The binder covers a patch of pterin-4-alpha-carbinolamine dehydratase where a short helix lies beside a pair of strands. Leucine, proline, isoleucine, valine and methionine side chains make the middle greasy, while charged residues and polar loops line the rim. The design is a helical minibinder of 87 residues, with its first two helices facing this surface. All structures and changes in binding here are computed, not measured.

Target sequence: MSTLNQAHCEACSAGAPQVSEAELPELLRQIPDWNIEVRDSVMQLEKVFLFKNFKFALAFTNAVGEIAEAEGHHPGLLTEWGKVTVTWWSHSIKGLHRNDFIMAARTDEVAAKAEGRK

Starting binder: SERAELRRELEELFREFSRIYKAAGSEELIEEAVKYMIEIVKAMKALEEAGGDPEAFRRVLKEMARLRRTLEKLERALRREEREARR

Below, target residues are always labelled as such, and all others belong to the binder.

Think of Phe14 to Lys, Tyr21 to Phe, Ile30 to Ser and Met37 to His as a large predicted downgrade to binding. The variant cannot be placed reliably on the target. Phe14 normally lies across target Ile36, Glu37, Val38 and Met43, and Met37 touches target Ile36, so polar replacements there are plausible culprits.

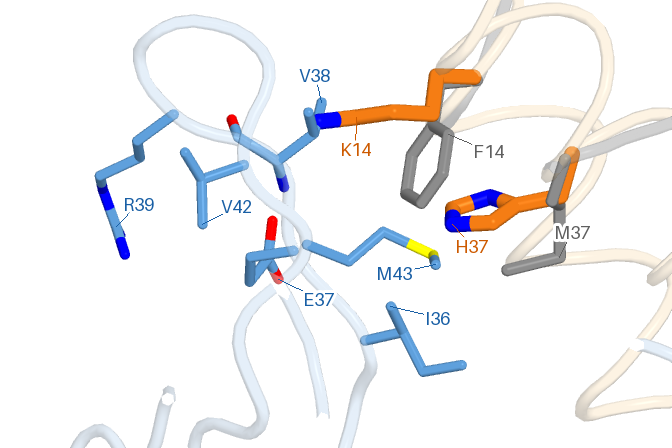
Phe14 to Lys and Met37 to His on the earlier design's pose, near target Ile36, Val38 and Met43, with old side chains gray, new ones orange and target residues blue. Throughout, dashed lines are the polar contacts of just the one model drawn; only those that persist from model to model count as bonds in the text.

What Ile30 to Phe produces is tighter predicted binding. The isoleucine only grazes target Pro25, whereas the ring rests against target Pro25 and Arg29, probably because a flat aromatic face suits both. Val34 also gains target Leu28, and Lys22 a hydrogen bond to target Asn35. This becomes the best design so far.

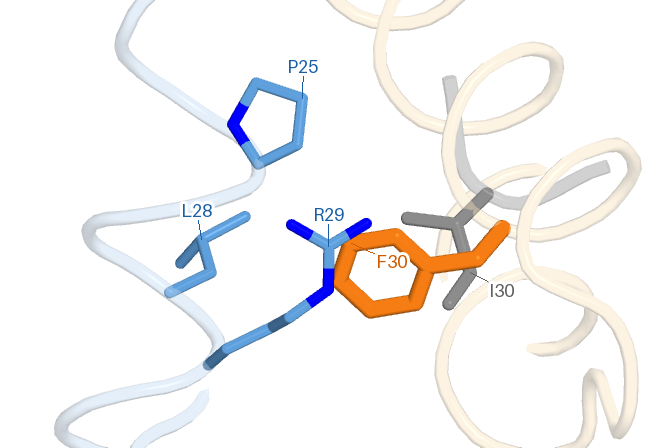
Ile30 to Phe, with target Pro25, Leu28 and Arg29.

Introduce Lys22 to Ile, Met44 to Phe, Lys45 to Arg and Glu48 to Gln, and predicted binding declines steeply, with no dependable docking. Isoleucine cannot reproduce the hydrogen bonds from Lys22 to target Asn35 and the backbone of target Pro32 and Trp34. The other mutations all alter contacts with target Ser41, so the blame is uncertain.

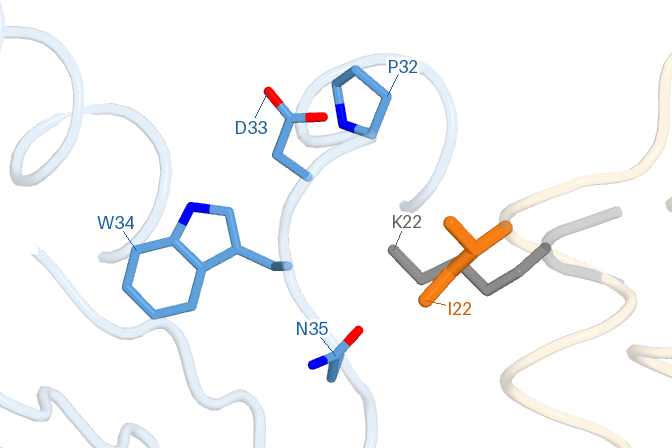
Lys22 to Ile, with target Pro32, Trp34 and Asn35.

Ile40 to Ser is a neutral mutation for predicted binding. Although it sits on the second helix, neither side chain keeps contact with the target.

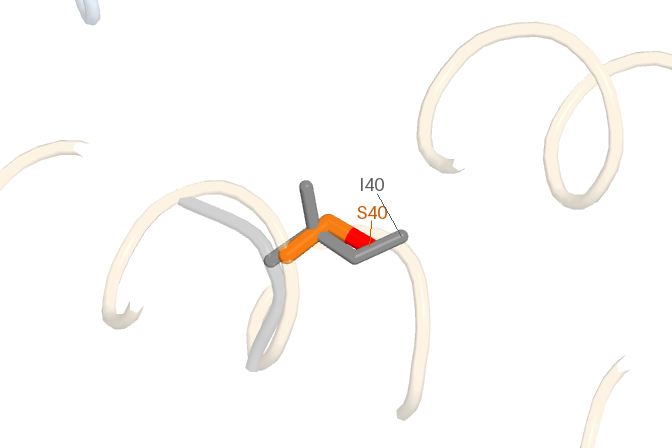
Ile40 to Ser, with no target residue close enough to draw.

Together, Tyr21 to Asp, Glu27 to Tyr, Met37 to Arg and Glu48 to Asp produce far weaker predicted binding. No credible complex emerges. Charges replace side chains that cover target Leu28 and Ile36, and tyrosine cannot keep the salt bridge from Glu27 to target Arg29. Any of these could contribute.

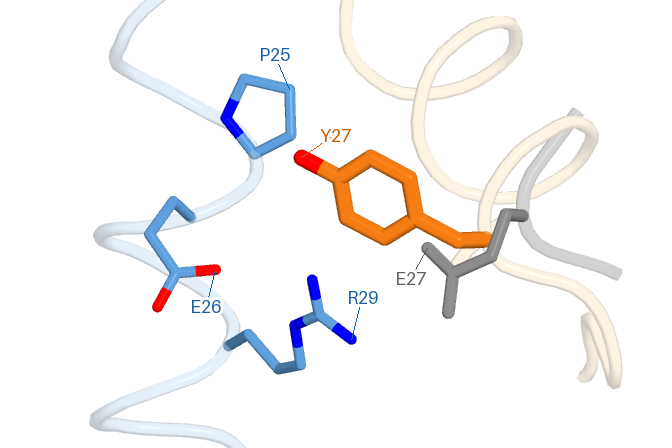
Glu27 to Tyr, with target Pro25, Glu26 and Arg29.

Introduce Glu39 to Lys and you get no real shift in predicted binding. It removes a negative charge near target Glu21, but the lysine hardly reaches that residue, and the repulsion apparently costs little.

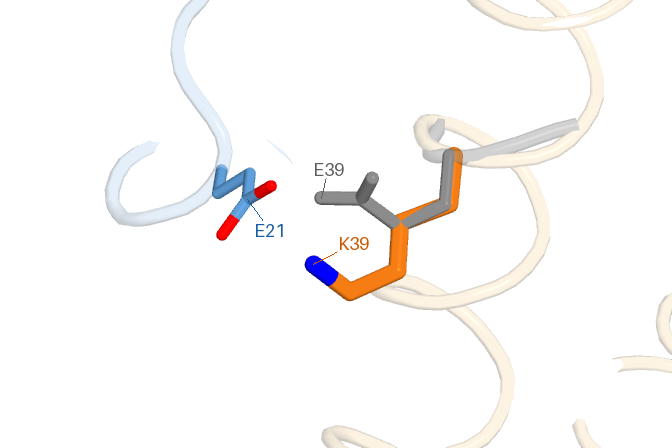
Glu39 to Lys, with target Glu21.

Think of Val41 to Leu as a predicted downgrade. Leucine keeps target Met43 and adds target Ser41, but Phe14 loses target Glu37. The extra bulk may nudge the helices out of their fit.

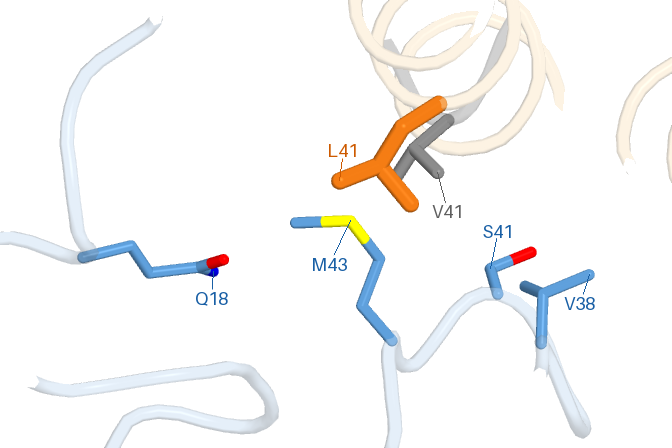
Val41 to Leu, with target Val38, Ser41 and Met43.

Glu9 to Lys, Tyr21 to Gln, Glu31 to Asp and Met44 to Ile leave predicted binding about the same. Position 9 is off the interface, Gln21 gives up target Leu28, and Ile44 gives up target Val38. Asp31 preserves the salt bridge to target Arg29, though Glu27 loses its own. Phe30 now reaches target Leu28, perhaps offsetting the losses.

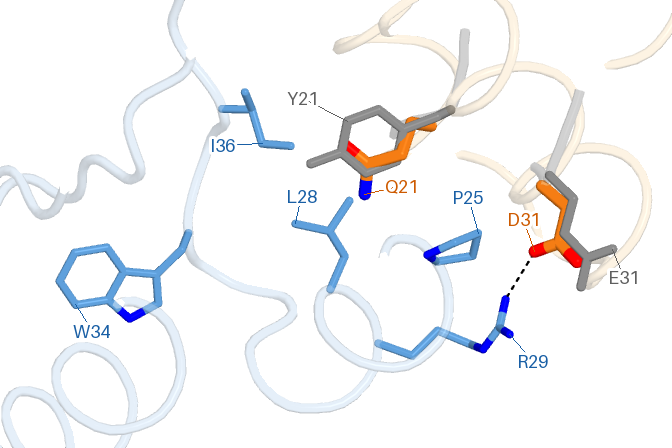
Glu31 to Asp and Tyr21 to Gln, with target Pro25, Leu28, Arg29 and Ile36.

With Lys35 to Leu, predicted binding holds steady. Both side chains lean against target Glu21, and Lys42 picks up a salt bridge to it, so the charge at 35 seems dispensable.

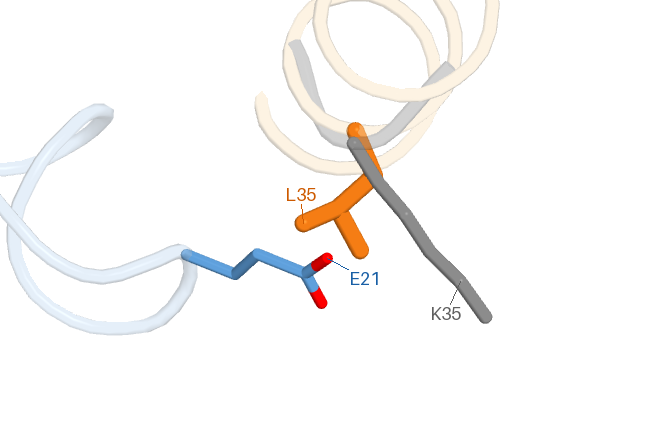
Lys35 to Leu, with target Glu21.

Think of Tyr21 to Arg, Lys22 to Met, Phe30 to Tyr and Glu39 to Ala as a major predicted downgrade. Arg21 and Tyr30 gain hydrogen bonds to the target backbone, but Met22 forfeits those the lysine made, and Val34 slips off target Leu28. The new bonds apparently do not compensate, though no one mutation is isolated.

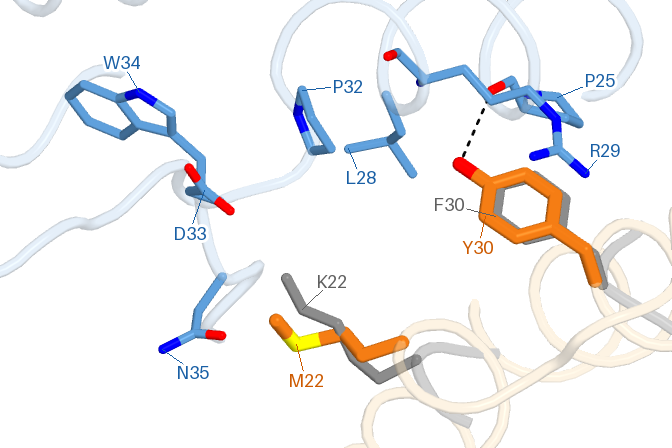
Phe30 to Tyr and Lys22 to Met, with target Pro25, Arg29, Pro32, Trp34 and Asn35.

What Arg7 to Ile, Phe14 to Leu, Glu31 to Arg and Glu39 to Asp produce is weaker predicted binding. Of the ring's partners, Leu14 retains only target Val38, while Arg31 cannot form the salt bridge to target Arg29. Both losses probably matter more than the marginal changes at 7 and 39.

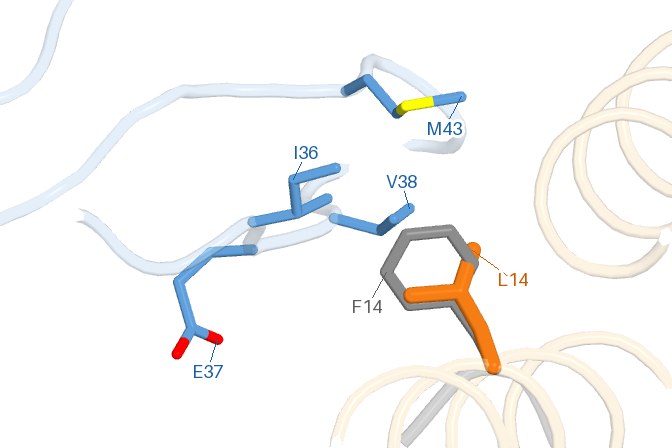
Phe14 to Leu, with target Ile36, Glu37, Val38 and Met43.

Introduce Lys45 to Pro and predicted binding declines. The lysine lies against target Ser41 and donates a hydrogen bond to the backbone of target Lys94, and proline does neither. Glu48 also loses its bond to target Ser41, perhaps because proline distorts the helix.

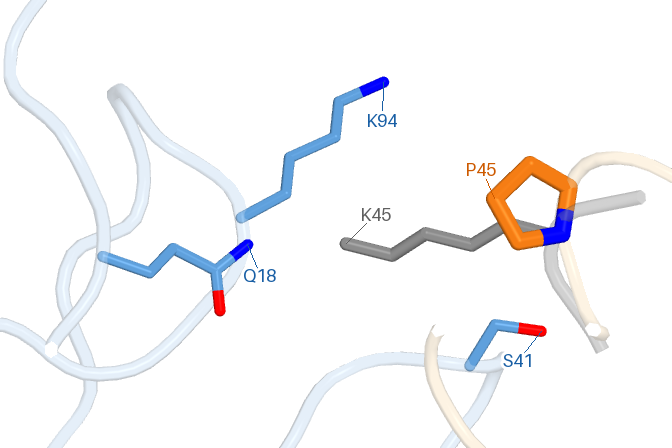
Lys45 to Pro, with target Gln18, Ser41 and Lys94.

Think of Lys35 to Ala as neutral for predicted binding. Even a methyl group still meets target Glu21, suggesting that this contact needs little side chain.

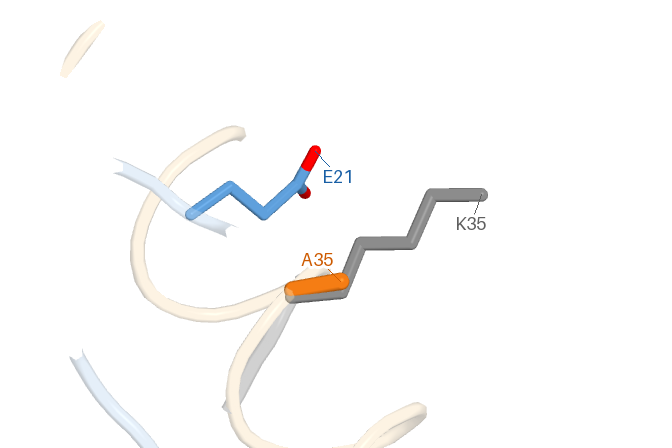
Lys35 to Ala, with target Glu21.

Phe30 to Trp produces much weaker predicted binding. The larger ring adds target Leu28 to its contacts, but Val34 loses target Pro25 and Lys22 its bond to the backbone of target Trp34. I read this as a side chain too bulky to fit without displacing its neighbours.

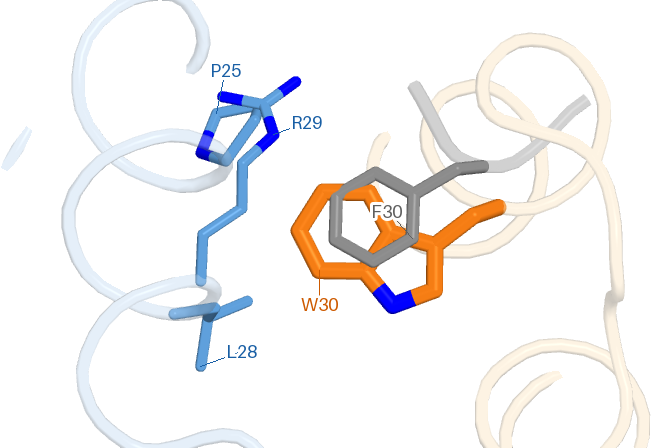
Phe30 to Trp, with target Pro25, Leu28 and Arg29.

Introduce Phe14 to Leu, Tyr21 to His, Lys35 to Arg and Glu48 to Gln, and you get a sharp predicted decline. Leu14 no longer reaches target Glu37 or Met43, His21 only brushes target Leu28, and Arg35 leaves target Glu21. Gln48 keeps its hydrogen bond to target Ser41, so thinner hydrophobic cover is the likelier cause.

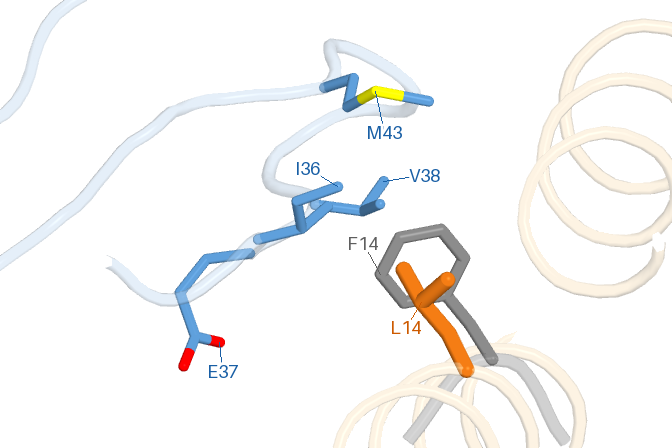
Phe14 to Leu, with target Ile36, Glu37, Val38 and Met43.

Ile20 to Val, Ser26 to Phe, Glu55 to Ala and Arg68 to Ala amount to a large predicted downgrade. None of these positions holds onto the target, and only the bond from Lys22 to target Asn35 disappears. The contacts do not explain so big a drop, which may reflect the binder's own fold.

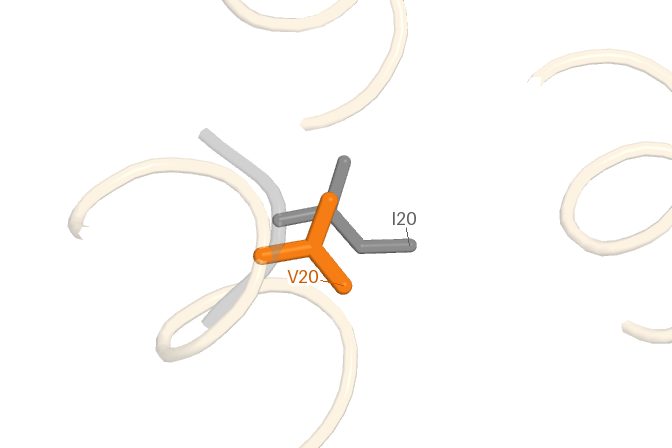
Ile20 to Val, with no target residue within drawing range.

What Phe14 to Ile, Glu27 to Asp, Phe30 to Tyr and Val34 to Asp produce is far weaker predicted binding. The variant finds no convincing position. Val34 normally nestles among target Leu24, Pro25 and Leu28, where burying a carboxylate should be costly, and losing the ring at 14 may compound that.

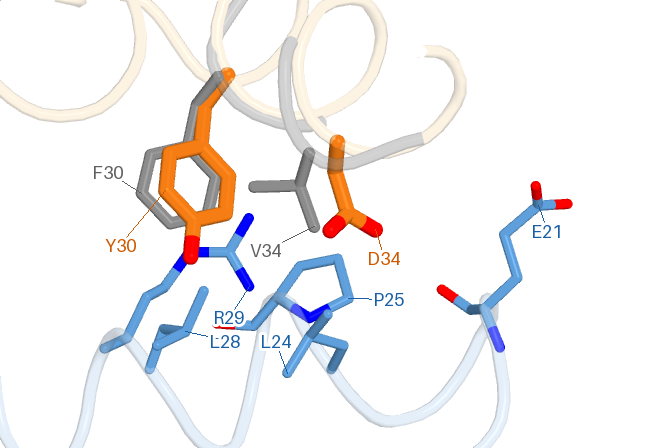
Val34 to Asp and Phe30 to Tyr on the earlier design's pose, with target Leu24, Pro25, Leu28 and Arg29.

With Tyr21 to Lys, predicted binding declines. Lysine scarcely meets target Leu28, and Lys22 loses its bonds to the backbone of target Pro32 and Trp34. Since the variant with Gln21 held level without the ring, the trouble may be the charge unsettling Lys22.

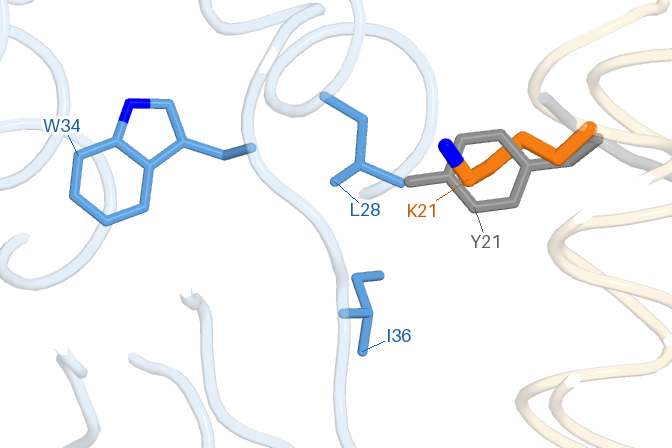
Tyr21 to Lys, with target Leu28, Trp34 and Ile36.

Think of Ser18 to Asn, Glu31 to Asp, Glu48 to Asp and Thr70 to Ser as a predicted upgrade. Where serine only skims target Ile36, asparagine hydrogen-bonds to its backbone. The shorter acids keep their bonds to target Arg29 and Ser41, and position 70 is off the interface. Arg7 gains a hydrogen bond to target Ser41 and Phe30 reaches target Leu28, while Glu27 loses its salt bridge. Asn18 is an attractive explanation, but the credit belongs to the set, which is carried forward.

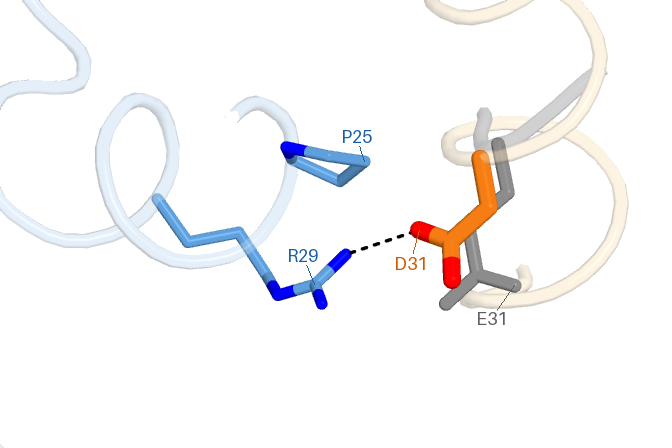
Glu31 to Asp, with target Pro25 and Arg29.

That variant is the best design overall, combining Ile30 to Phe with these four mutations. It is predicted to bind better than the start, with a confidently modelled interface.

Final binder: SERAELRRELEELFREFNRIYKAAGSEELFDEAVKYMIEIVKAMKALDEAGGDPEAFRRVLKEMARLRRSLEKLERALRREEREARR

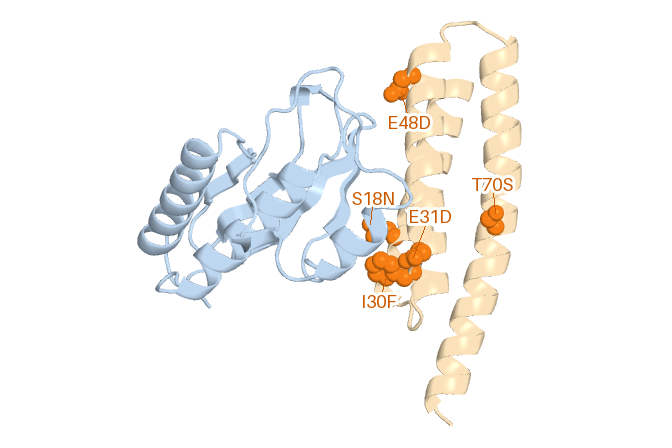
The final complex, with the target pale blue, the binder pale orange and side chains that differ from the start as orange spheres.

For this target, the predictions favor two closely fitted hydrophobic patches. Against the strands, keep Phe14 over target Ile36, Val38 and Met43, supported by Met37 and a compact Val41. Against the helix, use Phe30 over target Pro25, Leu28 and Arg29, with Val34 and Ile38 covering target Leu24 and Tyr21 beside target Leu28.

Around these patches, they favor polar side chains that reach the target's backbone: Lys22 to target Pro32 and Trp34, Lys45 to target Lys94 and, more tentatively, Asn18 to target Ile36. An acid at 31 suits target Arg29, and a hydrogen-bonding group at 48 suits target Ser41. Positions 35, 39 and 40 tolerate the single mutations tried.

Avoid tryptophan at 30, leucine at 41, lysine at 21 and proline at 45. Variants with several mutations also argue against charges in the greasy centre, against replacing Phe14 or Lys22, and against assuming that positions off the interface are free to change.